The target was a Phage-Barnase-EndoU-ColicinE5/D-RelE like nuclease 3 domain-containing protein from Clostridium.

Target sequence: MVDLKRYHRIGRIPKGVSAIVGFTYSGNVYASPGVLKHIRKRHSKQLSKKILCNLESTIKDIIQSPHFVGVNVSSKGVSLELIKKIDLPILLALDIDKKQNYIYVASMYPISSSKVENRIHNGKLMKIKF

Starting nanobody, numbered sequentially along the chain: DVQLVESGGGVVQPGGSLRLSCVASGYTSSIYNIGWYRQAPGKEREKVAHIYKGGSTDYADSAKGRFTISRDESKNTVYLQMNSLRPEDTAAYYCRAWVLSGDRIYWGQGTLVTVSS

This is the structural model for those sequences.
Amino acid sequence: MVDLKRYHRIGRIPKGVSAIVGFTYSGNVYASPGVLKHIRKRHSKQLSKKILCNLESTIKDIIQSPHFVGVNVSSKGVSLELIKKIDLPILLALDIDKKQNYIYVASMYPISSSKVENRIHNGKLMKIKF
Amino acid sequence: DVQLVESGGGVVQPGGSLRLSCVASGYTSSIYNIGWYRQAPGKEREKVAHIYKGGSTDYADSAKGRFTISRDESKNTVYLQMNSLRPEDTAAYYCRAWVLSGDRIYWGQGTLVTVSS
Repeated sequence: MVDLKRYHRIGRIPKGVSAIVGFTYSGNVYASPGVLKHIRKRHSKQLSKKILCNLESTIKDIIQSPHFVGVNVSSKGVSLELIKKIDLPILLALDIDKKQNYIYVASMYPISSSKVENRIHNGKLMKIKF
Repeated sequence: DVQLVESGGGVVQPGGSLRLSCVASGYTSSIYNIGWYRQAPGKEREKVAHIYKGGSTDYADSAKGRFTISRDESKNTVYLQMNSLRPEDTAAYYCRAWVLSGDRIYWGQGTLVTVSS
């Protein structure tokens, strides 16, 4: 279980974004105290200096205005994926806790343009029209 | 398991119309999205359209404005209305369902569409 007293709100998913994937809940996104350190530790070689110096604002920007939305399935469950083309396509992975009805940042990393195109082709990503 | 059966393919002249049907059976409530793909001879299979559980639709550029995907939930059927057909629409058309639980993809057997004079 996530202790919401130790997490802070980092953004809010627009209703139009969550509705695209058949998820009508649009709500607050939370970040653990250590998620930025986790992203730096795992992905600093893959992310640009601009993004590394502005991790939190980049996360907020992707949440507010993503270019693509989809879902990912893993052994841990289902996550929401938001993608925005900045320097290169950046994927923000958001895990969903349906039991306590909240969403939290799991990771952020680049994804190749070919993977974005393949996921669109396979119906796993949708381009967002504003 | 989900089973998908397509129908409605055939031969039509350029400018004509066809409506494809895909009847889904089995655990159909678990389907996250369902839609149509097509494969022309010598080409890779490509997306045509999807409809998602929440009702949102997505179209390939080649289908926009000419094709409409729709769903009748009472019959567990997904339709592809194809208008203003062109010879380049000639392909085998496949119904495809994606079930998030277990990340499983199910395909139908396909229905052949031929657009020629």

All structures and effects on binding described here were computed, not measured.

When Y32N/Y52F/D103E was introduced, the predicted verdict for binding was severe impairment. The variant could not be placed reliably on the target. In the starting design, Y32 in CDR1 had rested against target V21 and V71, Y52 in CDR2 had hydrogen-bonded to the target G123 backbone, and D103 in CDR3 had formed a salt bridge with target K124. The substitutions removed a ring, removed a hydroxyl and lengthened an acid, and their effects could not be separated.

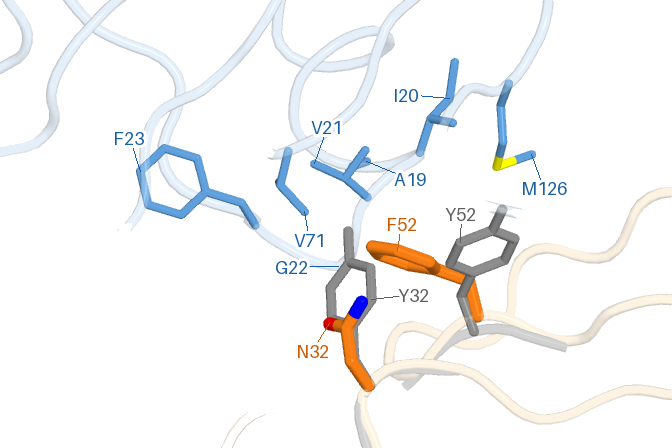
Y32N and Y52F, overlaid on the earlier pose near target I20, V21, V71 and M126, with old side chains gray, new ones orange and target residues blue. Only one of the repeated predictions is pictured each time, with dashes for its possible hydrogen bonds; only those that persist from model to model count as bonds in the text.

The next design carried Y32W/Y52E/L100I. Its predicted affinity worsened greatly, and no dependable pose emerged. Binder L100 in CDR3 had lain against V71 and V73 on a target strand, and Y52 against target M126. A larger ring, a new charge or a differently branched side chain could each have disturbed these nonpolar contacts.

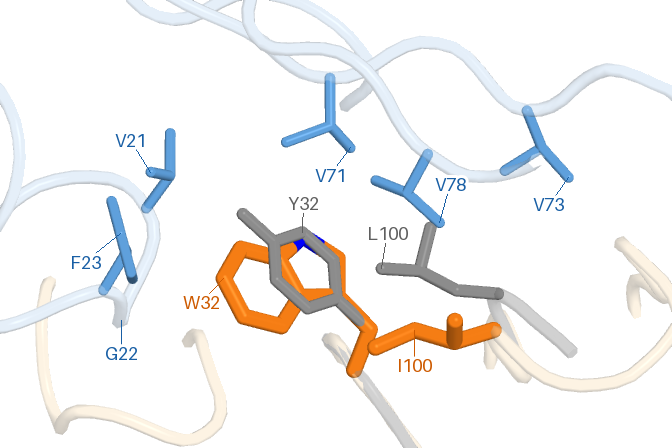
Y32W and L100I, superposed on the earlier pose beside target V21, V71 and V73.

The N33W variant was built from the starting design and was modelled as the weaker binder. N33 in CDR1 had hydrogen-bonded to the backbone of G123 in a target loop. Tryptophan can also donate a hydrogen bond but needs far more room. Its position was too uncertain to show whether bulk was the problem.

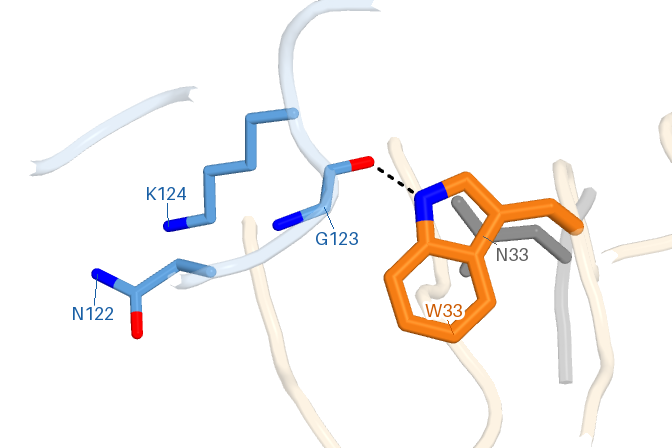
N33W beside target N122, G123 and K124.

Introduced into the binder, Y32F/I105S gave an improved predicted affinity and became the incumbent. F32 kept the contacts with target V21 and V71 while giving up the hydrogen bond to the V21 backbone, which suggested that the ring mattered more than the hydroxyl. Position 105 in CDR3 made no lasting contact before or after, although an indirect contribution remained possible. In CDR2, Y52 gained contact with target I20 and S56 began hydrogen-bonding to the target A19 backbone, while framework K47 lost its bond to target I120.

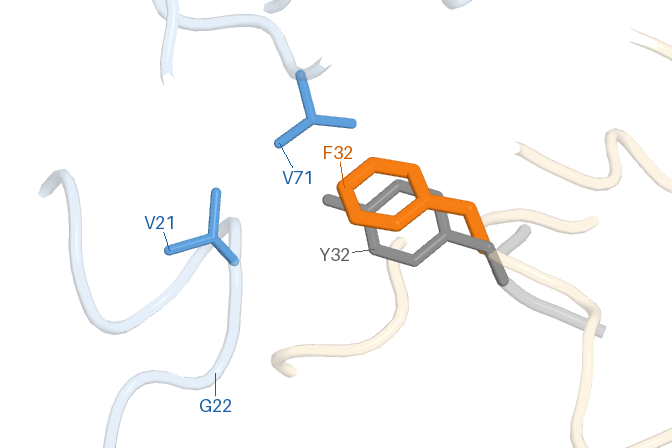
Y32F beside target V21, G22 and V71.

The Y52E variant was expected to be far less able to bind than the incumbent, and its pose was unresolved. Binder Y52 had touched target I20, G123 and M126 and hydrogen-bonded to the G123 backbone. Glutamate probably fitted poorly because it replaced a broad ring with a charge that is costly to bury among nonpolar side chains.

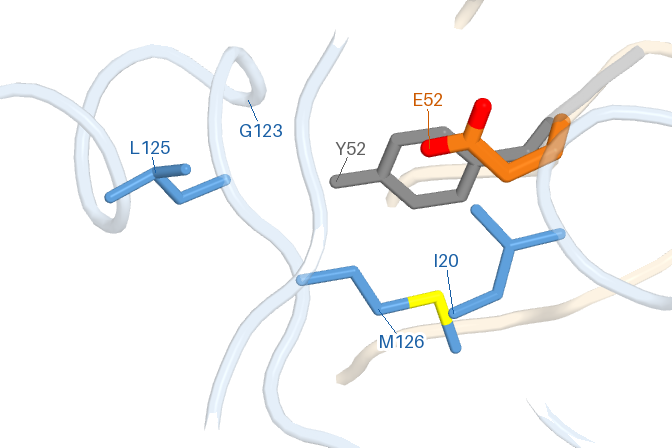
Y52E, overlaid on the earlier pose near target I20, G123 and M126.

With F32Y/S56Y, the computed verdict was a large impairment, with no trustworthy complex. The first substitution returned a hydroxyl to the ring beside target V21 and V71. The second put a large ring where serine had bonded to the target A19 backbone and touched I20 and M126. This design alone could not show which was responsible.

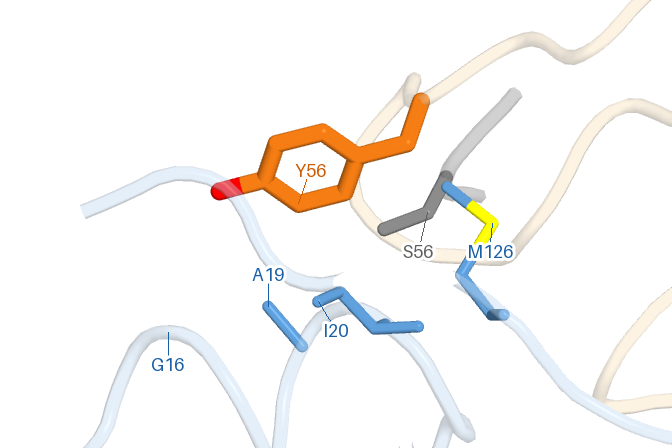
S56Y near target A19, I20 and M126.

For F32R/L100V, predicted affinity fell sharply, and the binder found no convincing placement. F32 had covered target V21 and V71, and L100 had reached along target V71, N72 and V73. Arginine brought charge to a hydrophobic patch and valine shortened the reach of CDR3, so both plausibly weakened the hold on this strand.

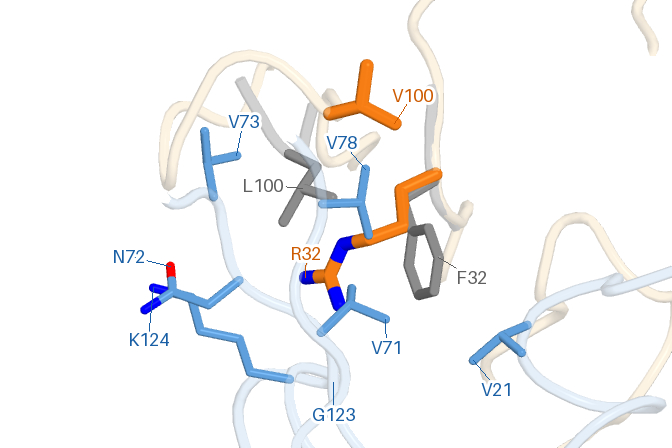
F32R and L100V, superposed on the earlier pose near target V21, V71, N72 and V73.

The Y52L variant, made from the incumbent, was predicted to be much the weaker binder and lacked a reliable pose. Leucine was nonpolar, like target I20 and M126, but offered neither a flat ring nor a hydroxyl for the target G123 backbone. Taken with Y52E, it suggested that position 52 needed tyrosine's shape or hydrogen bonding, and that hydrophobicity alone was insufficient.

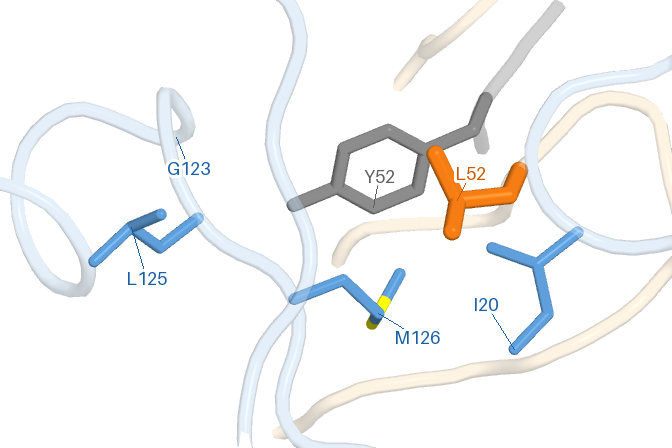
Y52L near target I20, G123 and M126.

Introduced this time into the Y32F/I105S background, N33W improved the predicted affinity and was carried forward. W33 preserved the hydrogen bond to the target G123 backbone and also lay against that glycine, whose lack of a side chain leaves room for a ring. Binder F32, S56 and D103 gained contact with target M126, A19 and K124, respectively. Binder Y37 lost its hydrogen bond to target H121, H50 lost contact with G123, and S56 lost one bond to A19. Because N33W had scored worse in the starting design, its value evidently depended on the background, perhaps on the neighboring F32.

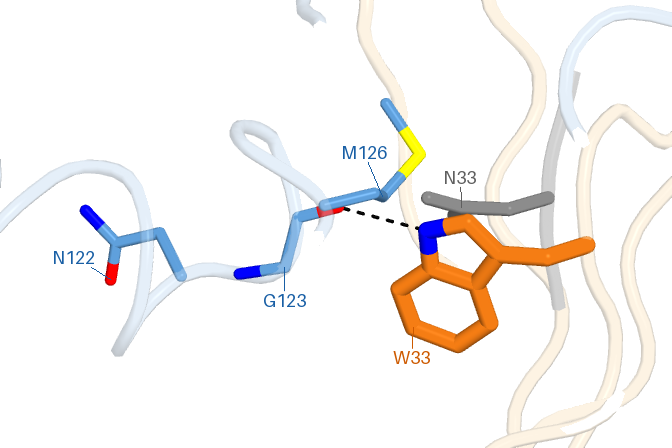
N33W near target N122, G123 and M126.

The K53L/S56Y/G102A variant was predicted to be far better able to bind, and it became the incumbent. In CDR2, K53 had only grazed target I20 and V21, whereas L53 rested on V21 and made a backbone-to-backbone hydrogen bond with I20. Y56 kept the main-chain bond to target A19 and spread across A19, I20 and M126. Position 102 in CDR3 formed no steady contact with either side chain.

Elsewhere, binder F32 moved from target V21 and M126 toward G70, R96 regained a hydrogen bond to the target N122 backbone, W98 gained contact with N122, and T57 lost a bond to target K129. A better nonpolar match between CDR2 and the target helix was a likely explanation, though no substitution was isolated. The result also showed that Y56 could be accommodated, despite the earlier F32Y/S56Y outcome.

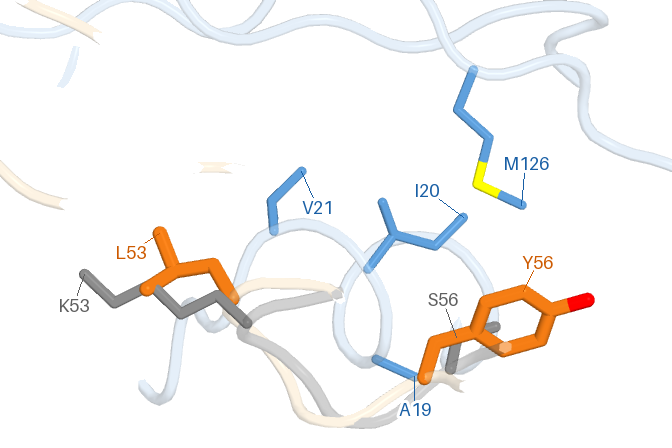
K53L and S56Y beside target A19, I20, V21 and M126.

When Y52F/G54D/R96T was introduced, the modelled verdict was severe impairment, and the pose became uncertain. Binder Y52 had contacted target I20 and M126, G54 had bonded through its backbone to I20, and R96 in CDR3 had bonded to the target N122 backbone. Aspartate may have crowded the close approach of CDR2, and threonine was probably too short to replace arginine. The role of the Y52 hydroxyl could not be judged separately.

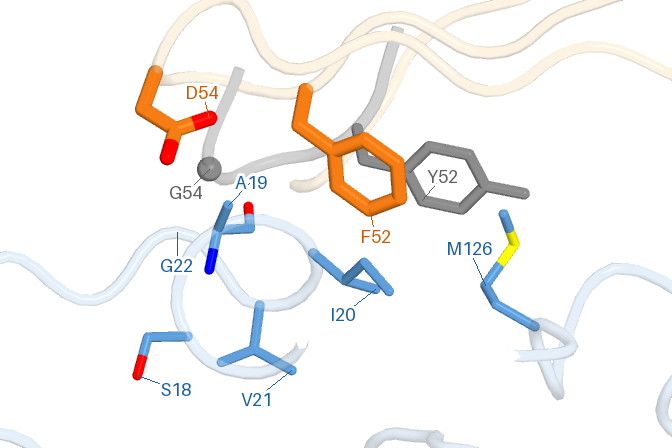
Y52F and G54D near target A19, I20, V21 and M126.

With F32I/L100Y, expected affinity worsened greatly, and no credible pose remained. Binder F32 had fitted against target I20, G70 and V71, with L100 against V71 and V73. Both replacements were largely hydrophobic, but one exchanged a ring for a branched chain and the other did the reverse. Shape therefore seemed to matter at one or both positions.

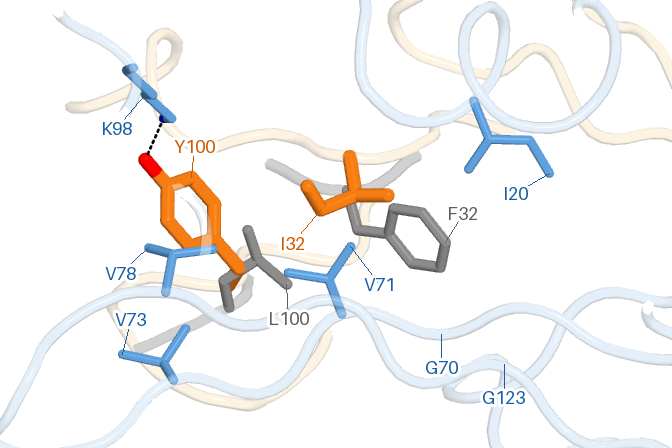
F32I and L100Y near target I20, G70, V71 and V73.

The Y56I/R96I variant was built from the incumbent and was computed to be a far weaker binder, with no secure placement. Isoleucine at 56 lacked the flat face that had covered target A19, I20 and M126. At 96, its side chain could not donate a hydrogen bond to the target N122 backbone. Either loss might have accounted for the result.

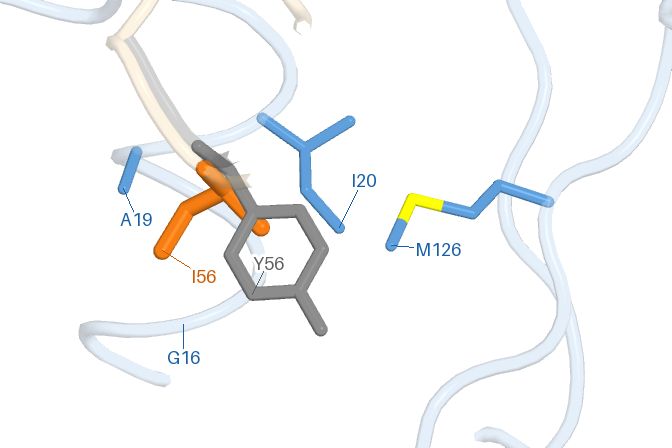
Y56I near target A19, I20 and M126.

Introduced together, Y52W/L53A/W98Y severely compromised the predicted affinity and left the complex ill defined. Tryptophan enlarged the binder ring beside target I20 and M126, and alanine removed most of the side chain that had met target V21. Tyrosine shrank the CDR3 ring that had lain along target N122, G123 and K124. Crowding, lost contact or both may have contributed.

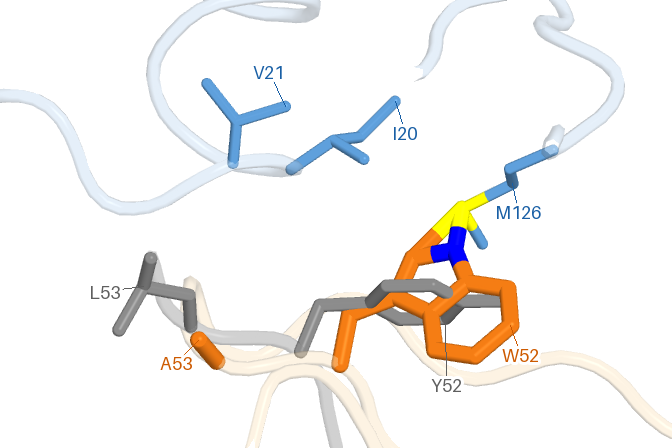
Y52W and L53A near target I20, V21 and M126.

The F32Y/L100D/D103S variant was thought to be much less able to bind, and it could not be positioned with confidence. It added a hydroxyl near target I20, G70 and V71, put a charge where leucine had met target V71 and V73, and removed the acid that had paired with target K124. Each change was chemically unpromising, but their shares of the loss were unknown.

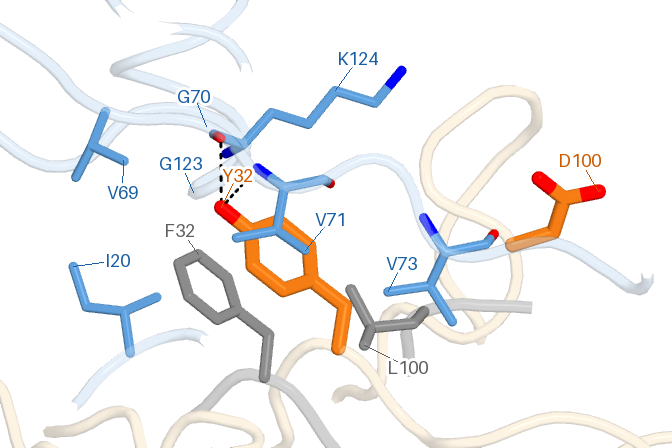
F32Y and L100D near target I20, G70, V71 and V73.

For F32N/L100M, the predicted verdict was again a large impairment without a settled pose. Methionine remained nonpolar, though more flexible than the leucine that had touched target V71 and V73. Asparagine was small and polar, making it the likelier mismatch for the patch at target I20, G70 and V71, but neither substitution was tested alone.

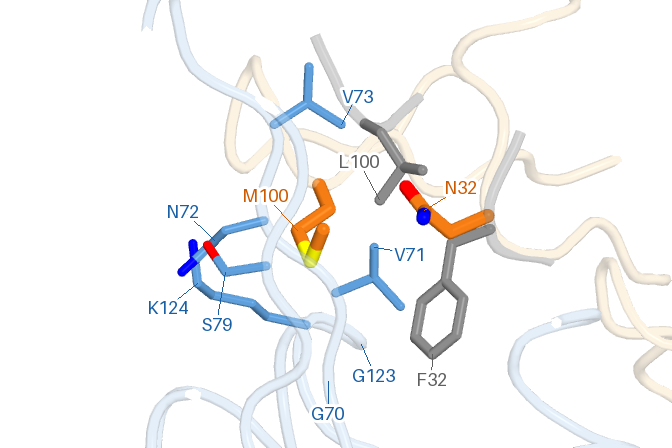
F32N and L100M, overlaid on the earlier pose near target G70, V71 and V73.

With Y56F, predicted affinity was roughly maintained, and the incumbent was retained. F56 kept the backbone bond to target A19 and the contacts with A19, I20 and M126, while binder G54 gained a main-chain bond to A19. The hydroxyl thus appeared dispensable, with the ring supplying the useful side-chain contact.

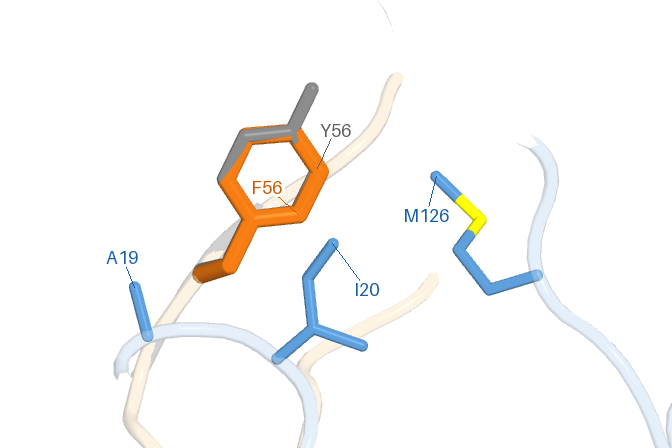
Y56F beside target A19, I20 and M126.

The G54Y variant, built from the incumbent, was modelled as by far the weaker binder and had no reliable pose. G54 in CDR2 had formed a backbone-to-backbone hydrogen bond with target I20. Glycine allows close approach and backbone angles that other residues resist, so a side chain here probably clashed or distorted the loop. The same reasoning fitted the earlier design containing G54D.

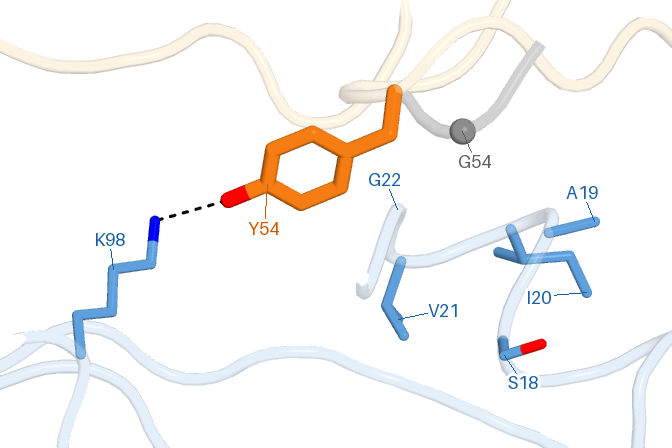
G54Y near target A19, I20, V21 and G22.

The best design overall carried Y32F/N33W/K53L/S56Y/G102A/I105S. It had a confidently modelled interface and was predicted to bind far better than the starting nanobody.

Final sequence: DVQLVESGGGVVQPGGSLRLSCVASGYTSSIFWIGWYRQAPGKEREKVAHIYLGGYTDYADSAKGRFTISRDESKNTVYLQMNSLRPEDTAAYYCRAWVLSADRSYWGQGTLVTVSS

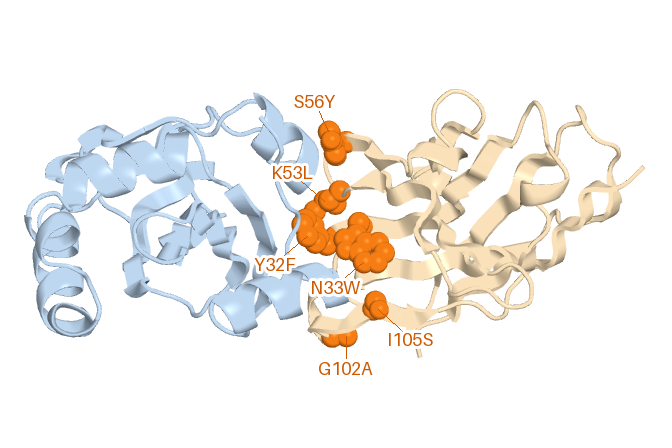
The whole final complex, with the target pale blue, the binder pale orange and side chains that differ from the start as orange spheres.

The predictions favored a binder that covered the target's nonpolar side chains and hydrogen-bonded to its exposed backbone. Against the helix bearing target A19, I20 and V21, with M126 nearby, they favored tyrosine at binder position 52, leucine at 53, glycine at 54 and either tyrosine or phenylalanine at 56. Binder residues 53 to 56 also supplied main-chain hydrogen bonds to that helix. Against the strand bearing target V71 and V73, the preferred pair was F32 and L100. At target N122, G123 and K124, the favored arrangement had W33 and W98 providing broad rings, W33 and R96 bonding to the backbone, and D103 forming the salt bridge.

The predictions disfavored glutamate or leucine at binder position 52 and bulk at 54. Charged, small polar or reshaped side chains at 32 and 100 also fared badly, as did replacements at 96, 98 and 103, but these were seen only in combinations. Tryptophan at 33 was favored only once Y32F/I105S was in place, so the preference applied to that background and not to the position in general.